# Side-chain edits in an antibody Fv against Ycf19

A tryptophan at the point where a helix gives way to a loop was the most distinctive residue of this site on the uncharacterized protein Ycf19 from Porphyra purpurea. The binder was an antibody Fv. All structures and effects described here were predicted, and none came from a binding measurement.

Target sequence: MNTLPGTLNLLLGSIANFSEIYLILILLKLSLAWFPTVNWYNEPFCSLNRITDPYLKLFRGSIPPMFGMDMSPMLGIIFLQCLMVIFNNVRLESA

Starting design: VH: QVQLQESGPGLVKPSQTLSLTCSFSGFSLSSFPAIIGWIRQPSGKGLEWLAYINPMDITLYNPSLKSRLTISKDTSKNQVSLKITSVTAADTAVYFCARADQGFFFYWGQGTLVTVSS VL: DIQMTQSTSSLSASVGDRVTITCRASQRIDDYLAWYQQKPGKAVKLLIYYADYLLSGVPSRFSGSGSGTDYTLTISSLQQEDFATYFCQQAIDSSRTFGQGTKLEIK

Folding the sequences together gives this model.
Amino acid sequence: MNTLPGTLNLLLGSIANFSEIYLILILLKLSLAWFPTVNWYNEPFCSLNRITDPYLKLFRGSIPPMFGMDMSPMLGIIFLQCLMVIFNNVRLESA
Amino acid sequence: QVQLQESGPGLVKPSQTLSLTCSFSGFSLSSFPAIIGWIRQPSGKGLEWLAYINPMDITLYNPSLKSRLTISKDTSKNQVSLKITSVTAADTAVYFCARADQGFFFYWGQGTLVTVSS
Amino acid sequence: DIQMTQSTSSLSASVGDRVTITCRASQRIDDYLAWYQQKPGKAVKLLIYYADYLLSGVPSRFSGSGSGTDYTLTISSLQQEDFATYFCQQAIDSSRTFGQGTKLEIK
């Protein structure tokens, strides 16, 4: 049995699953930002922010704010979705 | 191109209700959901936030003024309104509306001066 | 509530000077900080959000830095149009408190 393709396929699937979970956390963070009552200093919002902010930071300033709104998180969502599609559709065949 | 414009009475007598309206151009509240806030600045003093409203009509008021404040939204008129009841001379200030995102105020109106005096 | 303190209420400087305005929060705000500019009779303008991200259309001479509780706004080469009052504002909790303001005046 070809264990190298099997191991790589397991790794590719794990990256895709992680990306899906992380996308859910990103969407949750962005949804909560619409509520003025949310306090990012208190748990559980503090932990959510700490998990999601490093990724969102990569995209800050990438496009100018439009209509008084920071649209850069949308680029981050699109990129993560592209990664999910790529890693879900790329598989190494067993011989 | 996004513009906010405040309008108000200019002069209000004590104990009356102050009504302010924020009108928007360059975007529509029905097409482009937004968090709108009201901030005031007494003459020669700093800025004090008053109220927020989000696209789902969830509001937050400054606790020191909460009993006197009402914020409302009319998407058909593309306007947000703020009412302050039982005004006093301490309510004399320039009032601003602003469009917020993630807690930061990206666009501000020009401000409207409201004077409370007999 | 989180208190925002700008220790200097007024600063005098000449055109071409490097100017630093400071802001201190009473609690850790983790880069949830904005800088605003207000000229007399004009609308307030956002300069910097998330402590160090310059809003498009703002001149590159403006920069932000700091972390935790201590933040600074720096103007690297002061221009005539930069004489205004500058406010910091925290965005980490629901109160959205502003600093008292620092007025930048011609020396």

Numbering runs sequentially along each chain, without an antibody numbering scheme. In the starting model, CDR-H1 and CDR-H2 met target Trp34, Phe35 and Pro36, while CDR-H3 lay along the target loop from Pro65 to Asp70. CDR-L3 reached target Trp40 and Tyr41, and CDR-L2 covered target Arg60. Each step edited the best design so far, called the current lead, and was compared with it.

## 1. Heavy-chain Ile35

The first step put valine in place of heavy-chain Ile35, a CDR-H1 residue resting against target Trp34. The variant was predicted to bind about as well, and the edit was not kept. Valine still reached the tryptophan, which suggests that a slightly shorter branched side chain was enough.

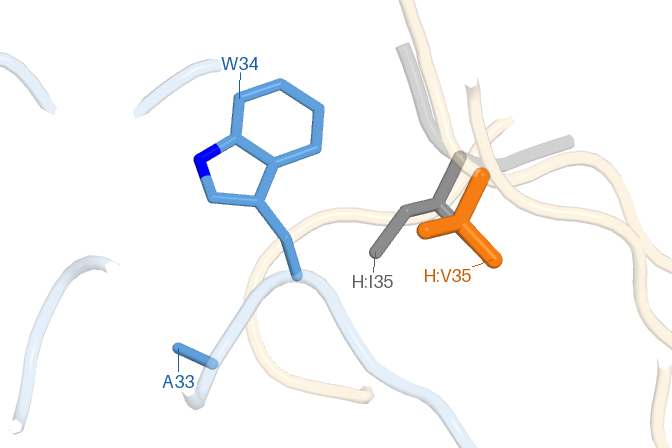
Valine (orange) in place of heavy-chain Ile35 (gray), with target Ala33 and Trp34 in blue. Each close-up shows one of several predicted models, with close polar atoms joined by dashes; the discussion ignores those that don't recur across predictions.

## 2. Heavy-chain Phe32

Heavy-chain Phe32 in CDR-H1 lay against target Phe67, and glycine was tried in its place. The result was a poorer predicted binder, so phenylalanine stayed. The variant could not be placed reliably on the target, leaving its contacts unknown. Removing the ring may have cost hydrophobic packing or loosened the loop.

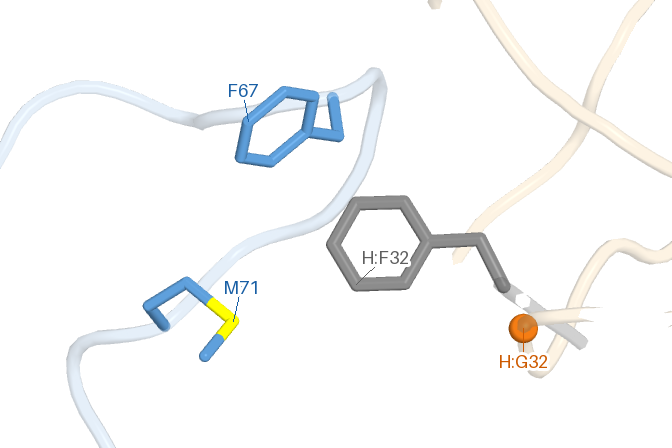
Glycine in place of heavy-chain Phe32, with target Phe67 and Met71.

## 3. Heavy-chain Ala34 and Met56

This step combined tyrosine in place of heavy-chain Ala34, which grazed target Trp34 from CDR-H1, with leucine in place of heavy-chain Met56, which met target Phe35 from CDR-H2. The pair was expected to enhance affinity and was carried forward.

Each new residue kept much the same contact as its predecessor. Elsewhere, heavy-chain Ile35 and Ile58 gained packing against target Pro36, while some packing on target Phe67 was lost. The loops may have settled better around the proline, but neither edit could be credited alone.

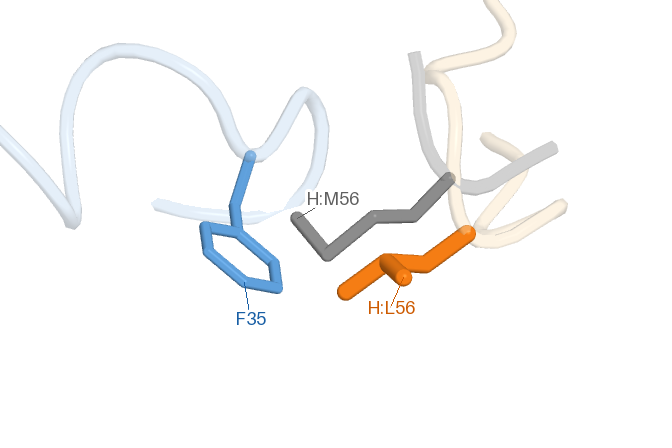
Leucine in place of heavy-chain Met56, with target Phe35.

## 4. Heavy-chain Phe106

In CDR-H3, leucine went in place of heavy-chain Phe106, whose ring touched target Pro65. Predicted affinity hardly moved, and the current lead stood. Leucine also packed against the proline, so that contact apparently did not require an aromatic ring.

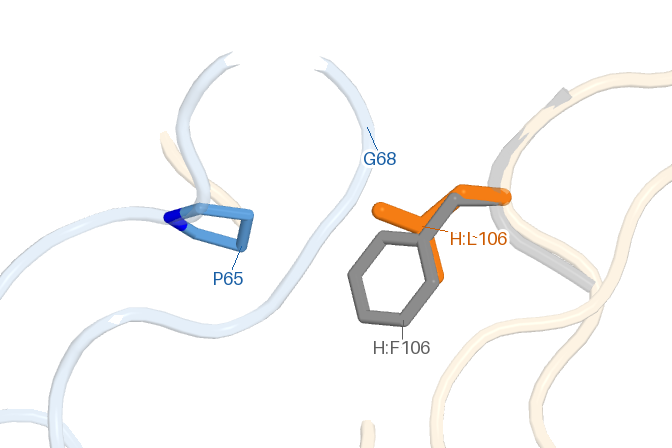
Leucine in place of heavy-chain Phe106, with target Pro65 and Gly68.

## 5. Heavy-chain Ile58

Glutamine was tried in place of heavy-chain Ile58, which covered target Phe35 and Pro36 from CDR-H2. This variant was predicted to bind worse and was dropped. Glutamine reached the same residues, although heavy-chain Tyr52 lost contact with the proline. A polar amide probably suited this nonpolar patch less well, since burying it means giving up hydrogen bonds to water.

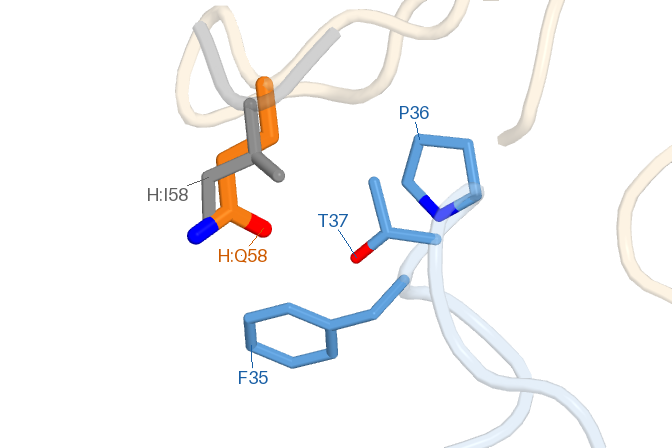
Glutamine in place of heavy-chain Ile58, with target Phe35, Pro36 and Thr37.

## 6. Heavy-chain Phe106

Tyrosine went in place of heavy-chain Phe106, the CDR-H3 partner of target Pro65. It made a better predicted binder, which became the current lead. The new ring kept the proline contact and also lay against target Gly68. Since leucine had only matched phenylalanine, the benefit may have come from tyrosine's longer reach and polar tip, though no hydrogen bond from its hydroxyl to the target appeared.

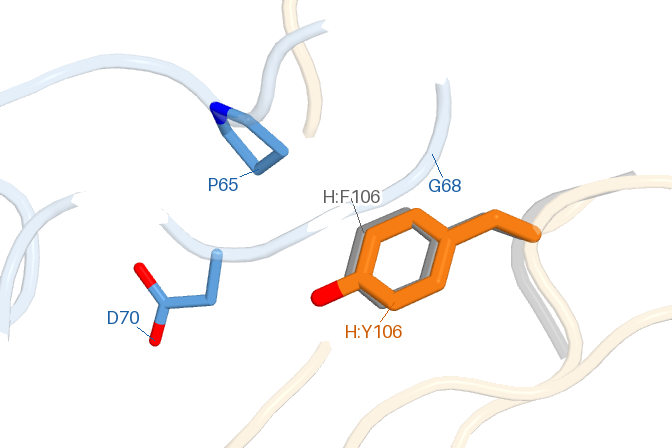
Tyrosine in place of heavy-chain Phe106, with target Pro65, Gly68 and Asp70.

## 7. Light-chain Tyr53

Light-chain Tyr53 in CDR-L2 sat against target Arg60 and Gly61. Isoleucine in its place was expected to leave affinity about unchanged and was not adopted. It touched the same residues, and light-chain Asp31 gained a salt bridge to target Lys57. The ring seemed dispensable for this packing.

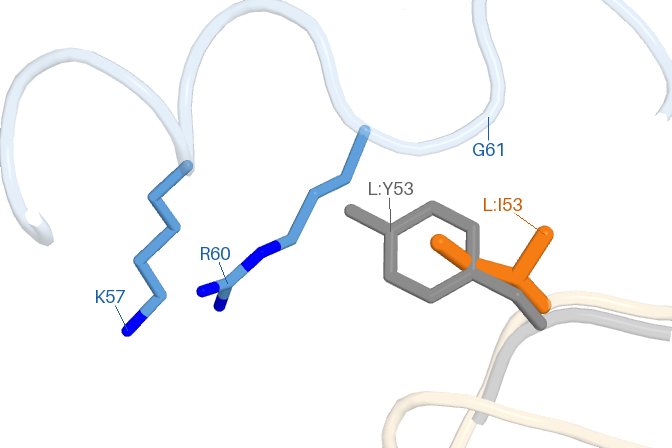
Isoleucine in place of light-chain Tyr53, with target Lys57, Arg60 and Gly61.

## 8. Heavy-chain Asp101

Glycine was tried in place of heavy-chain Asp101, a CDR-H3 residue that touched target Met69 and hydrogen-bonded to the backbone of target Asp70. The variant was predicted to bind better and took over as the current lead.

Glycine only brushed target Trp34 and Gly68, but neighbouring heavy-chain Gln102 picked up the aspartate's contacts and also packed against target Asp70. A plausible reading is that a neutral amide now did the same job without bringing a negative charge near the target's carboxylate. Glycine's flexibility may have allowed the handover.

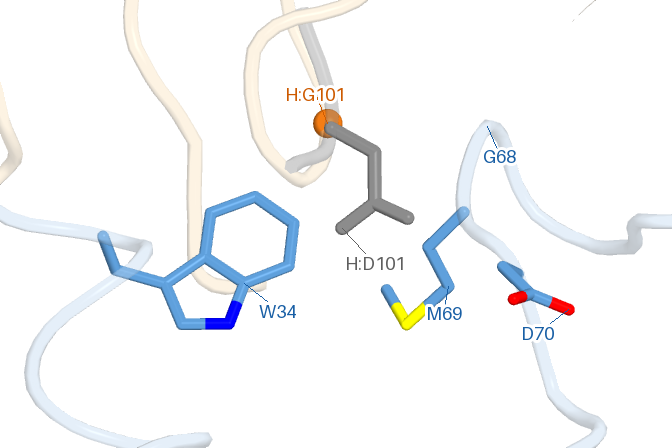
Glycine in place of heavy-chain Asp101, with target Trp34, Gly68, Met69 and Asp70.

## 9. Light-chain Tyr53 and Asp93

Isoleucine in place of light-chain Tyr53 was paired with serine in place of light-chain Asp93. By now the tyrosine hydrogen-bonded to the backbone of target Arg60 besides packing there, and the aspartate, in CDR-L3, hydrogen-bonded to target Asn39. Together the edits were expected to reduce affinity, and neither was kept.

Isoleucine retained the packing and serine lay against target Tyr41, but the original hydrogen bonds were gone, as were some contacts with target Pro36 and Thr37. These losses may have added up, though each edit's share was unclear.

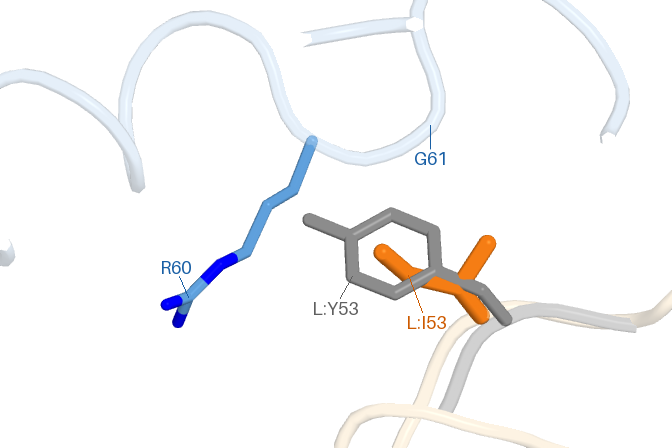
Isoleucine in place of light-chain Tyr53, with target Arg60 and Gly61.

## 10. Light-chain Ile92

Light-chain Ile92 in CDR-L3 packed against target Trp40 and Tyr41, and its backbone hydrogen-bonded to that of the tryptophan. Leucine in its place gave a comparable predicted binder, so isoleucine remained. Leucine lost the tyrosine contact but preserved the backbone bond and the tryptophan packing, perhaps the more important interactions.

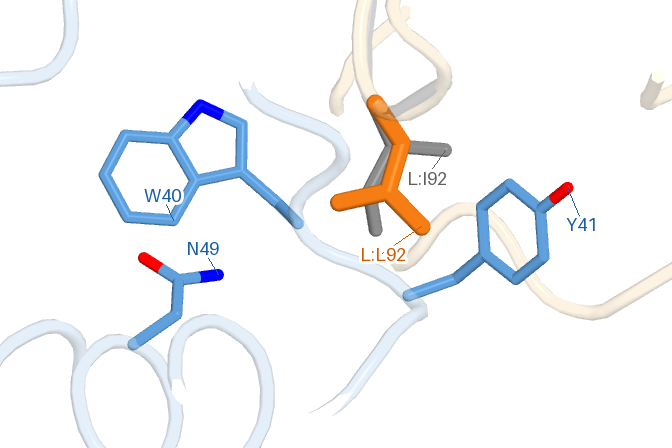
Leucine in place of light-chain Ile92, with target Trp40, Tyr41 and Asn49.

## 11. Heavy-chain Tyr34 and light-chain Ile92

Methionine went in place of heavy-chain Tyr34, which skimmed target Trp34, and threonine in place of light-chain Ile92, the partner of target Trp40 and Tyr41. The design was predicted to bind far worse and was set aside. No dependable model of the complex emerged. Threonine may have offered too little hydrophobic surface, or the tyrosine may have been supporting CDR-H1, and this step could not separate the two.

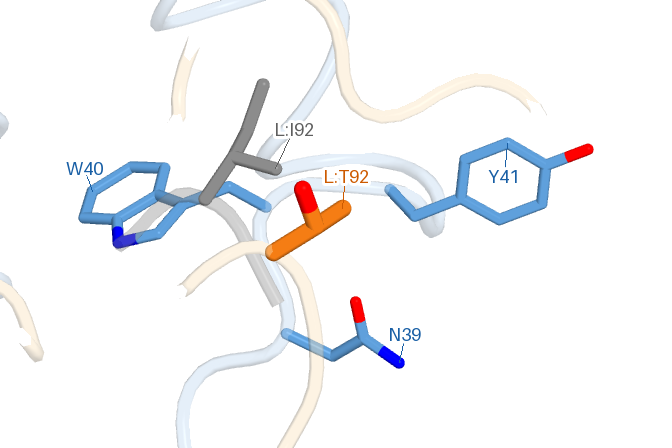
Threonine in place of light-chain Ile92, with target Asn39, Trp40 and Tyr41.

## 12. Heavy-chain Pro55 and light-chain Asp93

This step joined phenylalanine in place of heavy-chain Pro55, a CDR-H2 residue then without a stable target contact, with serine in place of light-chain Asp93, which bonded to target Asn39. Predicted binding was about the same, and the current lead held. Phenylalanine scarcely reached target Trp34, and serine again met target Tyr41. Unless the edits offset each other, the aspartate's hydrogen bond was not essential.

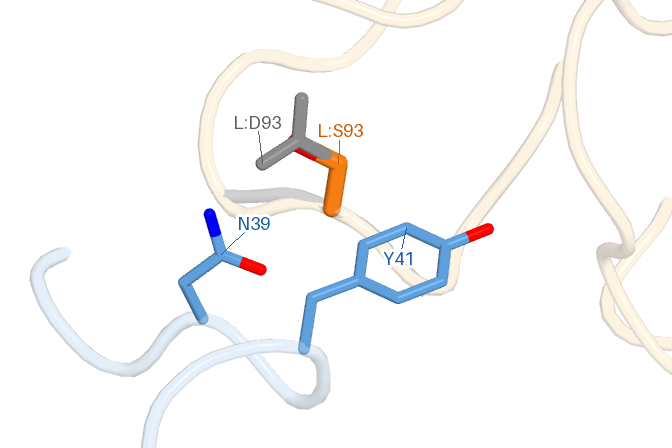
Serine in place of light-chain Asp93, with target Asn39 and Tyr41.

## 13. Heavy-chain Leu56 and light-chain Tyr53

Isoleucine was put in place of both heavy-chain Leu56, which touched target Phe35, and light-chain Tyr53, which engaged target Arg60 and Gly61. The pair was expected neither to enhance nor to reduce affinity and was not retained. Both positions kept their packing, although the bond to the arginine's backbone was lost. Similar hydrophobic coverage probably sufficed.

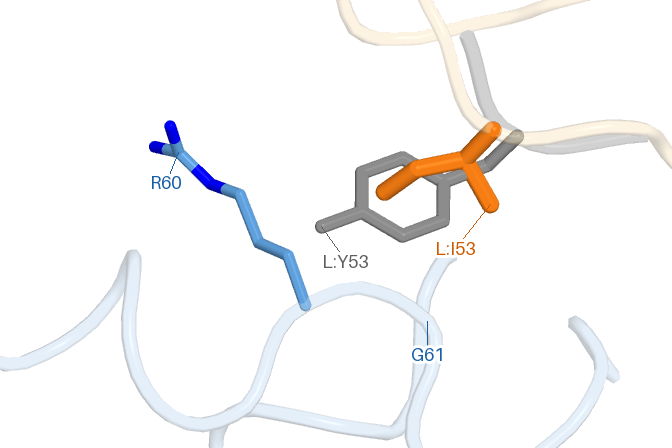
Isoleucine in place of light-chain Tyr53, shown beside target Arg60 and Gly61.

## 14. Heavy-chain Ile35 and light-chain Tyr53

Phenylalanine in place of heavy-chain Ile35, then spanning target Trp34 and Pro36, accompanied isoleucine in place of light-chain Tyr53, beside target Arg60 and Gly61. This was a much poorer predicted binder and was discarded.

The new isoleucine packed as it had before. The phenylalanine touched only the tryptophan, while heavy-chain Asn54 lost target Pro36 and heavy-chain Leu56 shifted from target Phe35 to Trp34. The bulky ring may have pushed CDR-H2 out of position. That fits the tolerance of the light-chain edit in steps 7 and 13, although phenylalanine was not tested alone.

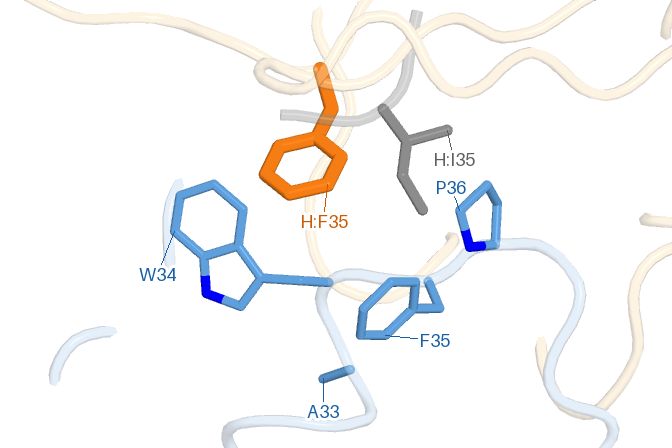
Phenylalanine in place of heavy-chain Ile35, with target Ala33, Trp34, Phe35 and Pro36.

## 15. Light-chain Tyr53

Glutamate went in place of light-chain Tyr53, which covered target Arg60 and Gly61 and bonded to the arginine's backbone. The variant was predicted to bind no better or worse, and tyrosine stayed. Glutamate made only glancing contact and formed no salt bridge. Either the position contributed little, or new packing elsewhere, such as heavy-chain Phe32 on target Phe67 and Met69, compensated.

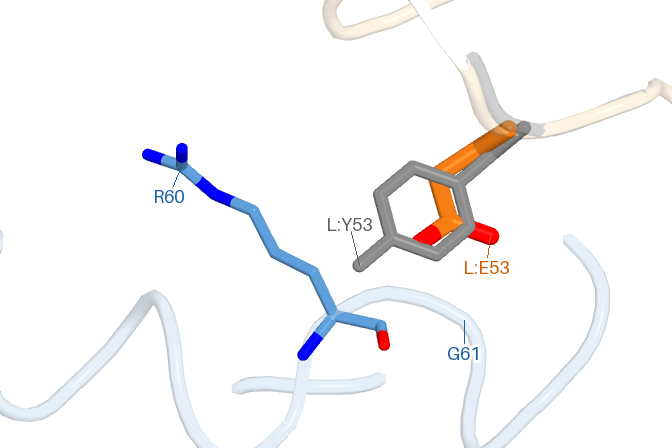
Glutamate in place of light-chain Tyr53, with target Arg60 and Gly61.

## 16. Light-chain Tyr50

Aspartate was tried in place of light-chain Tyr50, another CDR-L2 residue lying against target Arg60. The edit was expected to reduce affinity sharply and was rejected. Aspartate formed a salt bridge with the arginine but also sat close to target Asp70, and heavy-chain Gln102 and Tyr106 lost contact with target Met69. Repulsion between the carboxylates, along with loss of the ring, likely outweighed the new ion pair.

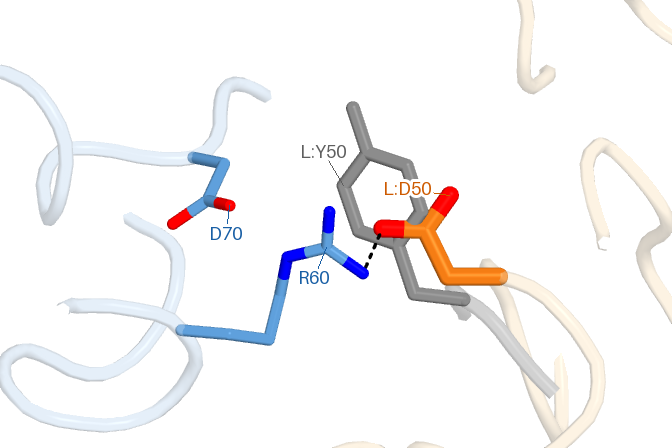
Aspartate in place of light-chain Tyr50, with target Arg60 and Asp70.

## 17. Light-chain Arg96

Light-chain Arg96 in CDR-L3 hydrogen-bonded to the backbone of target Pro36. With serine in its place, the design was a similar predicted binder and did not replace the current lead. Serine made no lasting target contact, suggesting that the arginine's bond brought little net benefit.

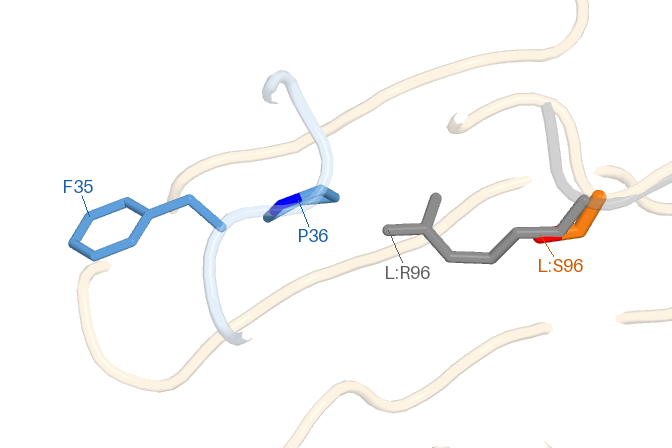
Serine in place of light-chain Arg96, with target Phe35 and Pro36.

## 18. Light-chain Gln27

In CDR-L1, valine went in place of light-chain Gln27, which only just reached target Tyr41. No clear change in affinity was predicted, and glutamine was retained. Valine had no consistent contact with the target, so the position was probably too peripheral to matter much.

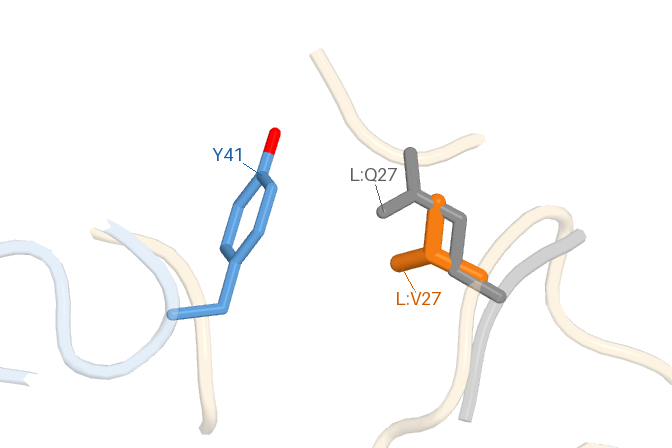
Valine in place of light-chain Gln27, with target Tyr41.

## 19. Heavy-chain Arg99

Tryptophan was tried in place of heavy-chain Arg99, which hydrogen-bonded from CDR-H3 to the backbone of target Phe67. The variant was predicted to bind about equally well and was not carried forward. Tryptophan packed against target Trp34 and Gly68 and bonded to the glycine's backbone, apparently an even trade.

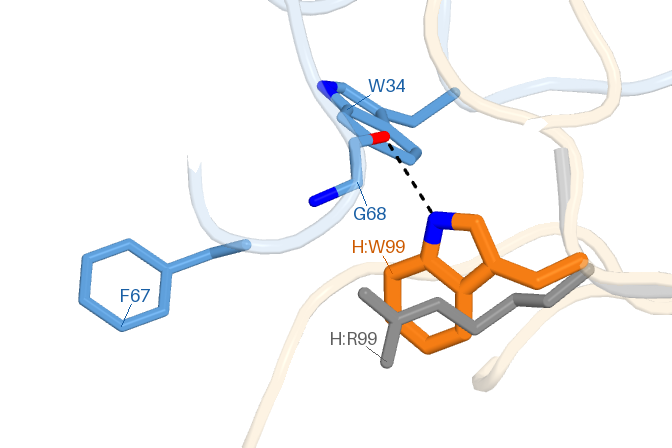
Tryptophan in place of heavy-chain Arg99, with target Trp34, Phe67 and Gly68.

## The best design

The design from step 8 was the best overall and a far better predicted binder than the start. All its edits were in the heavy chain: tyrosine in place of Ala34, leucine in place of Met56, glycine in place of Asp101 and tyrosine in place of Phe106.

Final design: VH: QVQLQESGPGLVKPSQTLSLTCSFSGFSLSSFPYIIGWIRQPSGKGLEWLAYINPLDITLYNPSLKSRLTISKDTSKNQVSLKITSVTAADTAVYFCARAGQGFFYYWGQGTLVTVSS VL: DIQMTQSTSSLSASVGDRVTITCRASQRIDDYLAWYQQKPGKAVKLLIYYADYLLSGVPSRFSGSGSGTDYTLTISSLQQEDFATYFCQQAIDSSRTFGQGTKLEIK

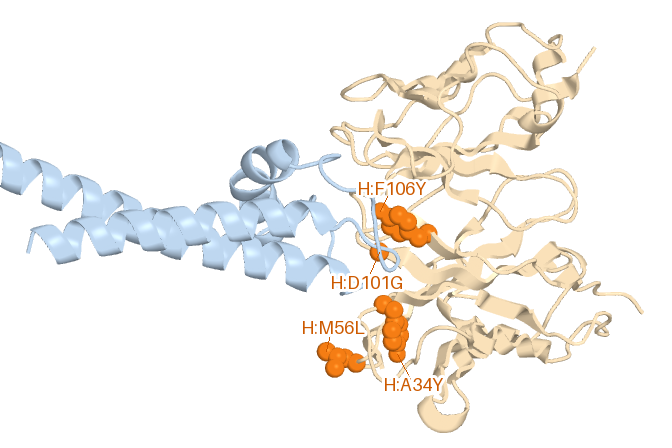
The whole final complex, with the target in pale blue, the binder in pale orange and the side chains that differ from the start as orange spheres.

## What this target wants from a binder

Around target Trp34, Phe35 and Pro36, the predictions favored medium-sized aliphatic side chains: isoleucine or valine at heavy-chain 35, leucine or isoleucine at 56, and isoleucine at 58. Heavy-chain Tyr34 was favored together with Leu56, though its own contribution remained unresolved.

Along the target loop from Pro65 to Asp70, they favored tyrosine at heavy-chain 106 and glycine at 101, with neutral heavy-chain Gln102 bonding to the target backbone.

In the light chain, they favored isoleucine or leucine at 92 against target Trp40, and tyrosine at 50 against target Arg60. Light-chain Tyr32, never edited, hydrogen-bonded to target Lys29, Asn49, Asp53 and Arg60 in the final model. Light-chain positions 27, 53 and 96 and heavy-chain 99 tolerated the single edits tried.

The predictions disfavored glycine at heavy-chain 32, a polar amide at heavy-chain 58 and the combination of light-chain Ile53 and Ser93. Paired edits also cast suspicion on a large ring at heavy-chain 35, methionine at heavy-chain 34 and threonine at light-chain 92. Aspartate near target Asp70 was disfavored at both heavy-chain 101 and light-chain 50, even where it formed a salt bridge with target Arg60.